Mutating a minibinder against a bacterial plasmid stabilization protein

The target, a bacterial plasmid stabilization protein: MKLKIDKSFHKDIQKIRNASLNKRLVSLIERLKKINSLSELNSVKKLEGTTNSFRIKSGEYRIGLLLENDEIILVRCLPRKDIYKYFP

The starting 66-residue binder: SKEKIYSALKKLAKTSPASGLAAVALTMIEELQENGSDDPKKIEKAYKKAYKEVKKVIKEEKKEQN

The predicted pose of the binder on its target:
């Protein structure tokens, strides 16, 4: 699928110093570019009460994304305790 | 050159403490190219900026070990 990066996601990643998350992000980005549907990922869930907002679990982090016109937009990457304060 | 900087970023994306940041930066540059940015100077500036950003994070990690 086509993958886009929101500026807020870039800012979130700039602050992260977690080696395991960095490694998992590399793999996730490569995977997202190759899949044809988010349903191919076991770690994704749609957020209740939203049209097109999803989250991906990655260890203690959550990745918030939007699905628009079959394109994935990465929006946030925050600790699980913080993600739902700021995403969607 | 763009190809040299691109190769360096890909290498950093595989092995550095900022590998996720490098992968994100590469993806953002790919978006810029796909959206019809035909200005090679703009693309090269984006690669240079991404490279500096990633190297800065690596240097900060090295300092924190002291």
């Amino acid at each position: 699928m086509k993958l886009k990066i929101d500026k807020s996601f870039h800012k979130d990643i700039q602050k992260i110093r977690n080696a395991s998350l960095n490694k998992r992000l590399v793999s996730l980005i490569e995977r997202l570019k190759k899949i044809n549907s988010l349903s191919e990922l076991n770690s994704v869930k749609k957020l209740e009460g939203t049209t097109n907002s999803f989250r991906i679990k990655s260890g203690e982090y959550r990745i918030g994304l939007l699905l628009e016109n079959d394109e994935i937009i990465l929006v946030r990457c925050l600790p699980r305790k913080d993600i739902y304060k700021y995403f969607p | 050159s763009k190809e040299k900087i691109y190769s360096a970023l890909k290498k950093l994306a595989k092995t550095s403490p900022a590998s996720g940041l490098a992968a994100v930066a590469l993806t953002m540059i790919e978006e810029l190219q796909e959206n019809g940015s035909d200005d090679p100077k703009k693309i090269e500036k984006a690669y240079k900026k991404a490279y500096k950003e990633v190297k800065k994070v690596i240097k900060e990690e090295k300092k924190e070990q002291n």

The binder laid its second helix across a hydrophobic patch formed by target L3, I5, F9, I13 and V26, between target N22 at one end and K2 and K33 at the other. Its third helix met target H10, Q14 and R17. All structures and binding effects here are model predictions, and experiments might show something different.

The first candidate was E34D, shortening a helix 2 glutamate that formed a salt bridge with target K2. Predicted binding was unchanged. Aspartate kept the bridge and packed against the lysine, so either acid seemed to serve. The starting design stayed.

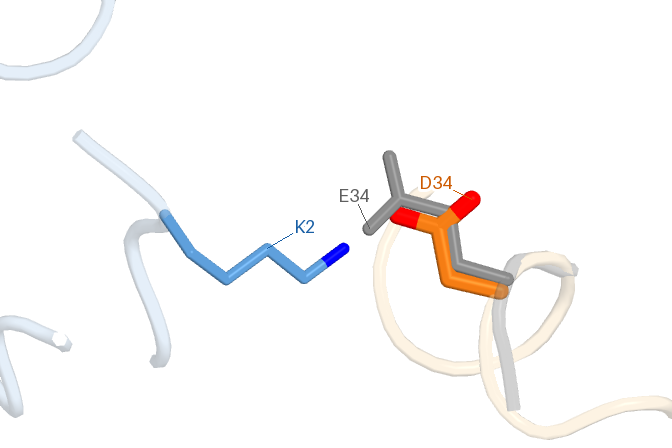
E34D beside target K2, with the old side chain gray, the new one orange and the target blue. Only one of the repeated predictions is pictured each time, with dashes for its possible hydrogen bonds; the text follows the consensus of the predictions, so the two can differ.

In E31Q/V57M, the glutamate had touched target K4 and hydrogen-bonded to the I5 backbone, while the valine lay against target R17. Predicted binding improved, making this the best design so far. Q31 kept the glutamate's contacts, and the longer M57 reached target Q14 as well as R17. That added packing may have helped, though neither mutation was tried alone.

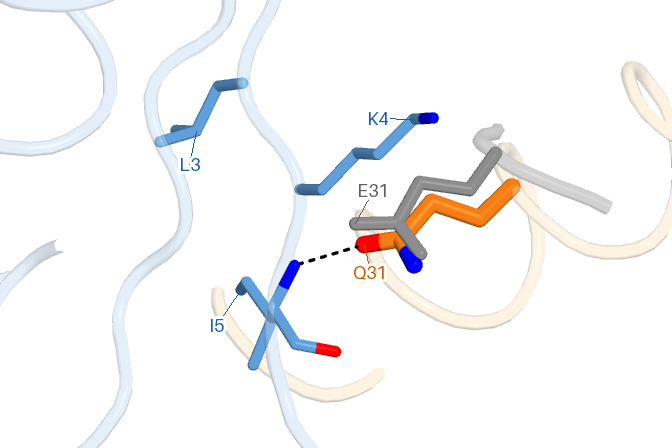
E31Q with target L3, K4 and I5.

A13E/A18I replaced two alanines that only grazed target V26 and N22, respectively. Predicted binding was sharply reduced, and both were dropped. Binder I18 gained nothing, while binder E13 packed against V26 but came close to the target's E30. Repulsion between those acids was a plausible contributor.

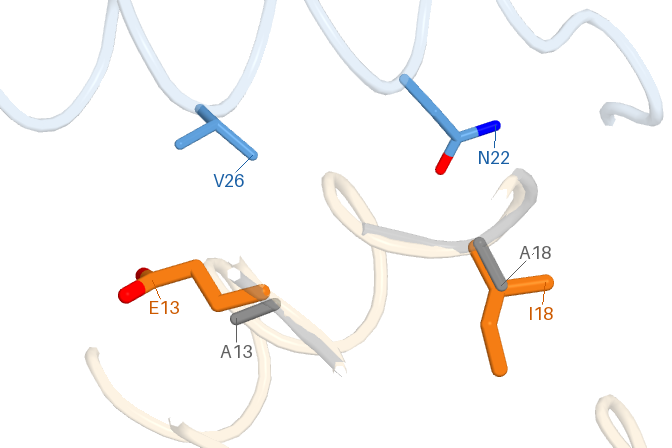
A13E/A18I with target N22 and V26.

Next came P40E/E61M in helix 3, where the proline had no lasting target contact and the glutamate rested on target R17. The predicted effect was positive, and this became the best design so far. E40 stayed clear of the target, whereas M61 spread across target R17, N18 and A19. A nonpolar cover for that stretch was the likelier explanation, although P40E could have acted indirectly.

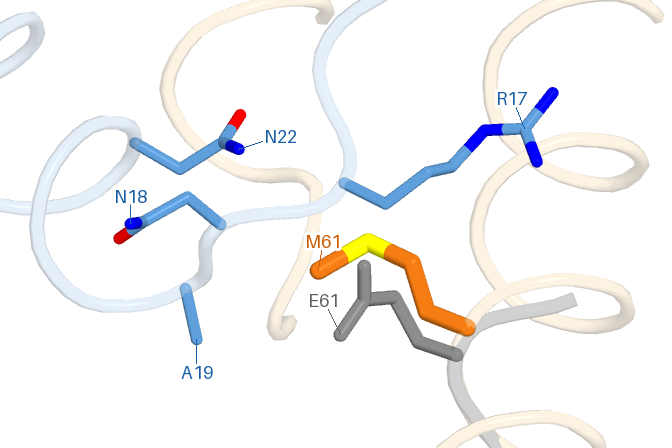
E61M with target R17, N18, A19 and N22.

T27V/Q65A changed a threonine that lay on target I5 and a glutamine with no steady partner. The pair was predicted to be tolerated, without advantage, and was not kept. V27 touched the same isoleucine, and A65 remained out of contact.

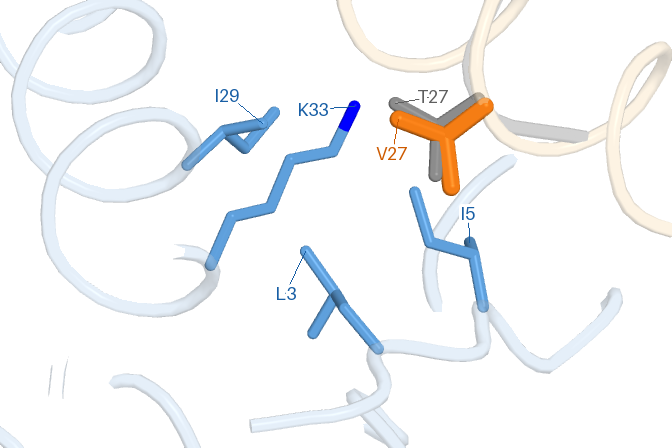
T27V with target L3, I5, I29 and K33.

T27V was then tried alone, on the same threonine against target I5. Predicted binding was again unchanged, so threonine stayed. The similarly shaped valine preserved the packing, suggesting that the hydroxyl mattered little.

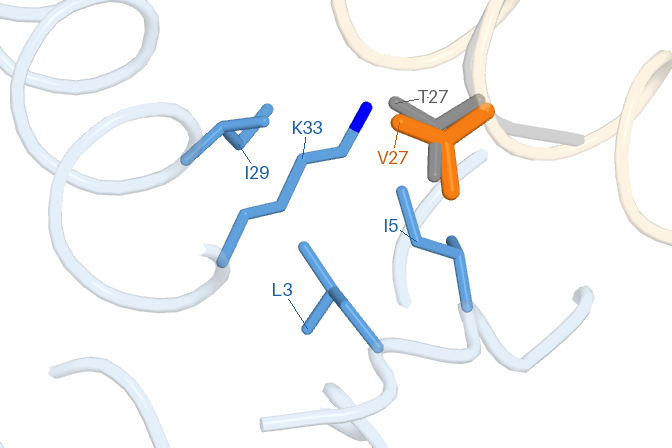
T27V alone, with target L3, I5, I29 and K33.

T27L/E53R enlarged that threonine and reversed the charge of a glutamate hydrogen-bonded to target H10 and Q14. The predicted effect was neutral, and neither was adopted. L27 reached target L3, I5, I29 and K33, and R53 packed on H10 and Q14 but bonded only to Q14. Binder E30 also lost its salt bridge to K33, so gains and losses may have cancelled.

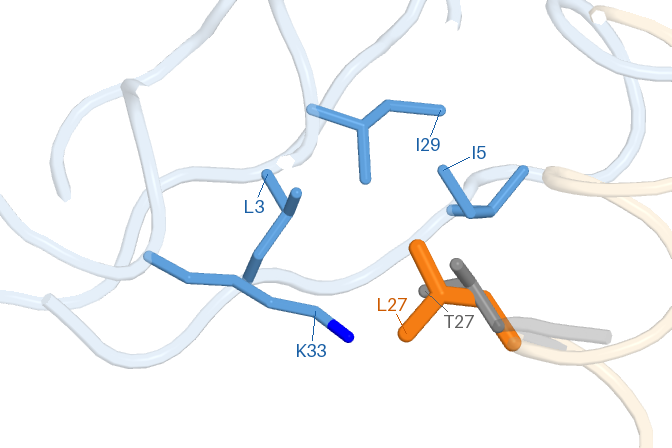
T27L with target L3, I5, I29 and K33.

M61L replaced the methionine covering target R17, N18 and A19. It was predicted to be tolerated, though methionine was retained. Leucine touched only R17, which suggested that nonpolar packing on the arginine counted for more than the reach to its neighbors.

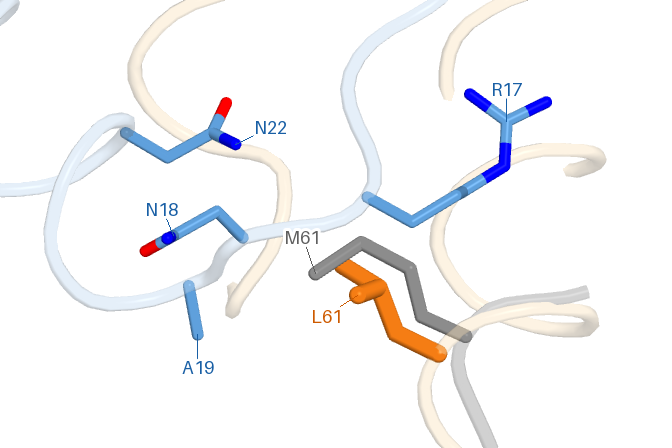
M61L with target R17, N18, A19 and N22.

A13I/M61E altered the alanine skimming target V26 and returned that same methionine to glutamate. Predicted binding was reduced, and the pair was discarded. Binder I13 packed against V26, and E61 touched only R17. Since leucine had been tolerated with equally limited reach, the charge at 61 or the bulk at 13 was the more likely cause.

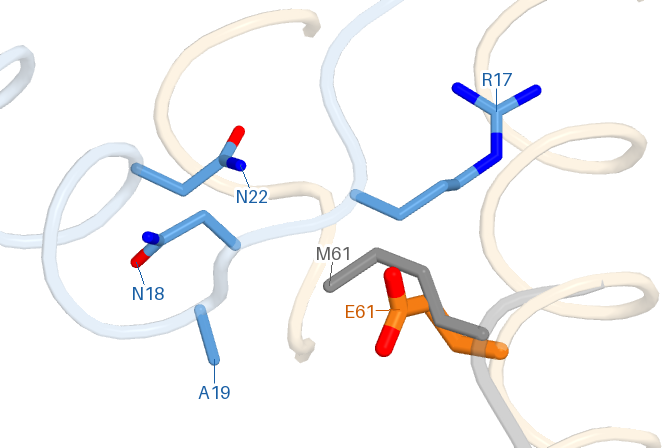
M61E with target R17, N18, A19 and N22.

In Q31K/E53D, the glutamine had contacted target K4 and the I5 backbone, and the glutamate had bonded to target H10 and Q14. The pair left predicted binding unchanged and was set aside. K31 traded its contacts for a salt bridge with target E71, D53 held only Q14, and binder E34 lost its bridge to K2. These polar pairings appeared exchangeable.

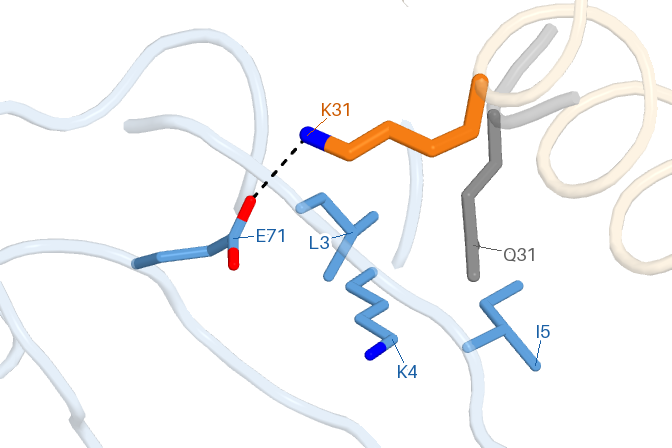
Q31K with target L3, K4, I5 and E71.

S19G removed a side chain near the start of helix 2 that hydrogen-bonded to the backbone of target N22. It was predicted to be advantageous and gave the new best design so far. Glycine only brushed target N22 and V26, but binder T27 now packed on target L3, and binder E53 on H10 and Q14. Perhaps the helix seated better without the serine, outweighing the lost bond.

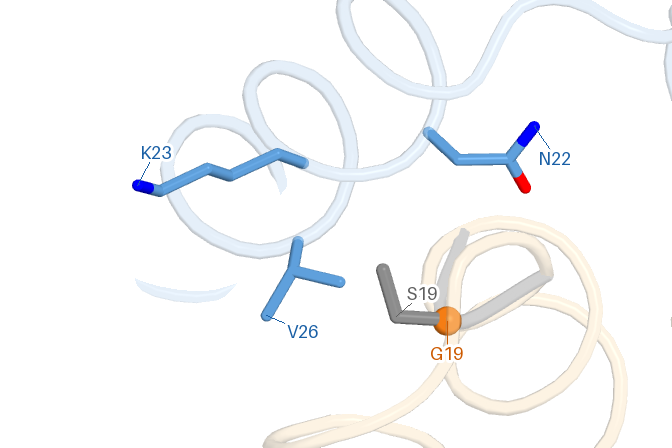
S19G with target N22, K23 and V26.

L21F replaced a leucine that packed on target I13 and bonded through its backbone to N22. The predicted effect was negative, so leucine stayed. The ring kept those contacts and added target H10 and Q14, but binder E53 lost its hydrogen bonds to both. It may have crowded the glutamate, although those bonds alone hardly explain the result, since earlier candidates had given up the one to H10 without penalty.

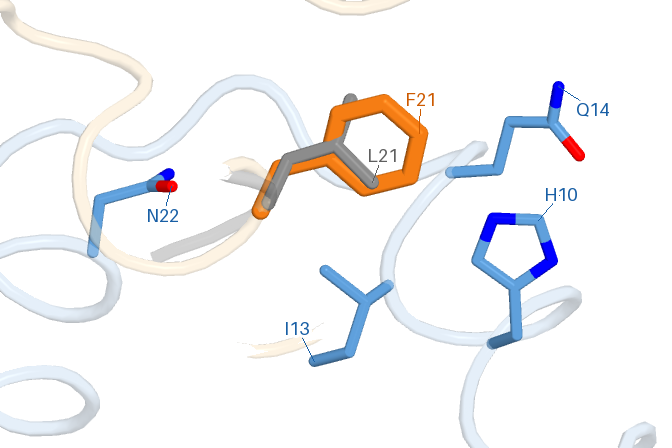
L21F with target H10, I13, Q14 and N22.

A13L/G20Y enlarged the alanine near target V26 and a glycine whose backbone hydrogen-bonded to target N22. The pair was predicted to be severely damaging and was dropped. L13 made only glancing contact. Y20 packed on target I13, N22 and L25 and bonded to the I16 backbone, but binder L21 lost its bond to N22 and binder A23 left V26. The ring probably displaced the helix, though L13 may have contributed.

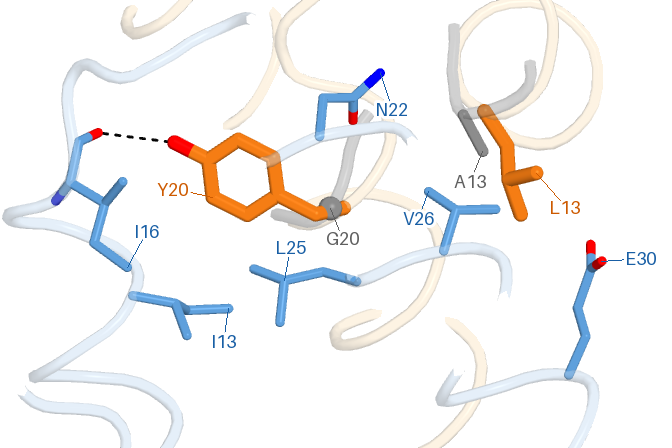
A13L/G20Y with target I13, I16, N22, L25, V26 and E30.

E34D was tried again, with the glutamate now lacking a steady target contact. Predicted binding was unchanged, and glutamate stayed. Aspartate restored the salt bridge to target K2, which therefore seemed to be worth little.

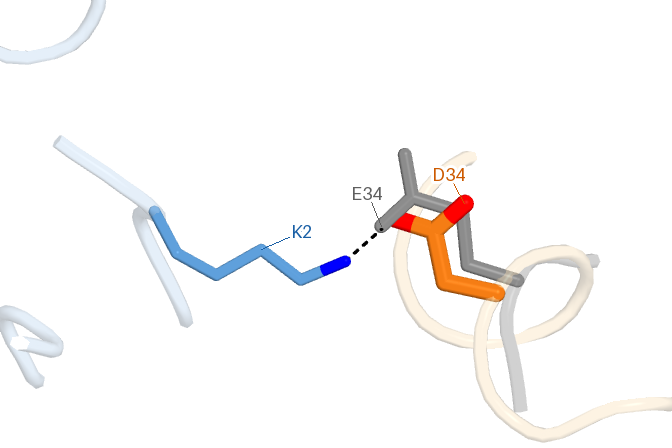
E34D beside target K2.

G20T/L21Y changed both the glycine against target N22 and the leucine on target I13. Predicted binding was greatly reduced, and neither was kept. T20 packed on target I13, N22 and L25 and bonded to N22, while Y21 bonded to target R17 and the I16 backbone. Yet binder A23 came off V26 and binder E53 off H10, again suggesting that extra bulk disturbed the fit.

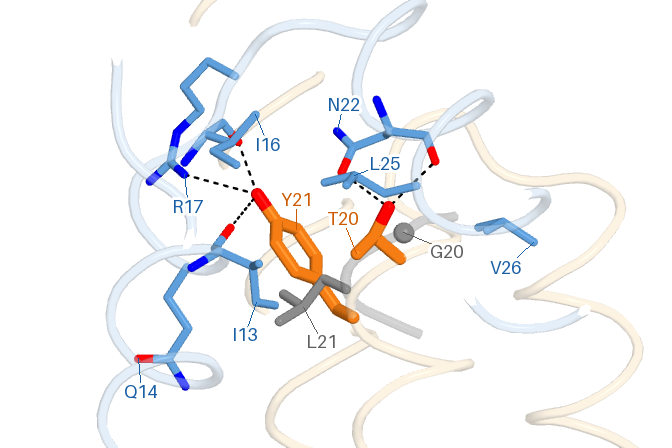
G20T/L21Y with target I13, Q14, I16, R17, N22, L25 and V26.

T27V/E34D combined mutations of the threonine, now on target L3 and I5, and the unpaired glutamate. The predicted effect was neutral, leaving the best design so far in place. V27 kept both contacts and D34 bridged to target K2, but together they offered no more than they had separately.

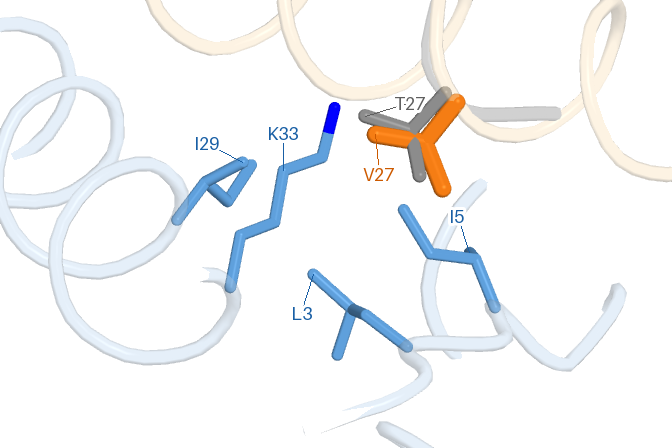
T27V with target L3, I5, I29 and K33.

G20L/E64Q replaced the glycine bonded to target N22 and a glutamate that packed and formed a salt bridge with target R17. Predicted binding was reduced, and the pair was dropped. L20 touched target I13, N22, L25 and V26, but the backbone bonds from binder positions 17, 20 and 21 to N22 all disappeared. Q64 kept its packing without the bridge. Either loss could have been responsible.

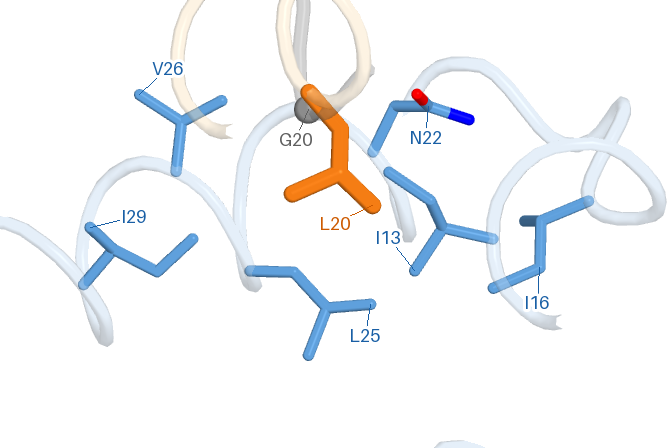
G20L with target I13, I16, N22, L25, V26 and I29.

The best design overall carried S19G/E31Q/P40E/V57M/E61M, with predicted binding much improved over the start and a confidently modelled interface.

Its sequence: SKEKIYSALKKLAKTSPAGGLAAVALTMIEQLQENGSDDEKKIEKAYKKAYKEVKKMIKEMKKEQN

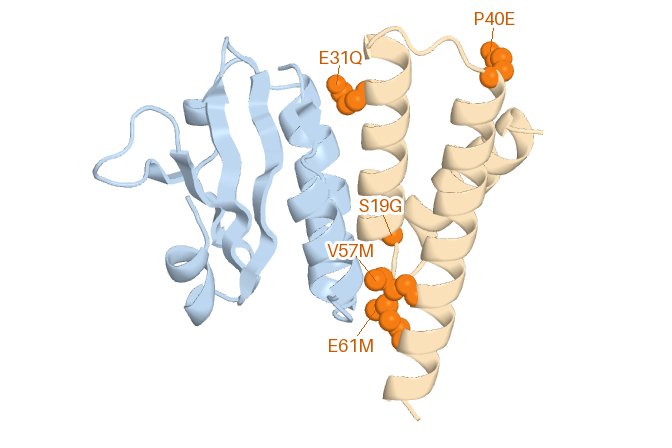
The final complex, with the target pale blue, the binder pale orange and the mutated side chains as orange spheres.

For this target, the predictions favor a binder whose helix 2 begins close against target N22, with glycine at 19 and 20 and backbone hydrogen bonds from 17, 20 and 21. Binder L21, A23, V24 and M28 supply modestly sized nonpolar packing on the patch, though only L21 among them was varied, and 27 accepts threonine, valine or leucine. On helix 3, the predictions favor methionine at 57 against target Q14, methionine or leucine at 61 against R17, and nearby acids at 60 and 64 to pair with that arginine. The polar positions 31, 34 and 53 appear permissive.

The predictions argue against an aromatic ring at 21 and against enlarging 13 or 20, although those two were only ever changed alongside other mutations. Added contacts near target N22 tended to come at the expense of existing ones, and leaving that end of the helix small gave the better predicted binding.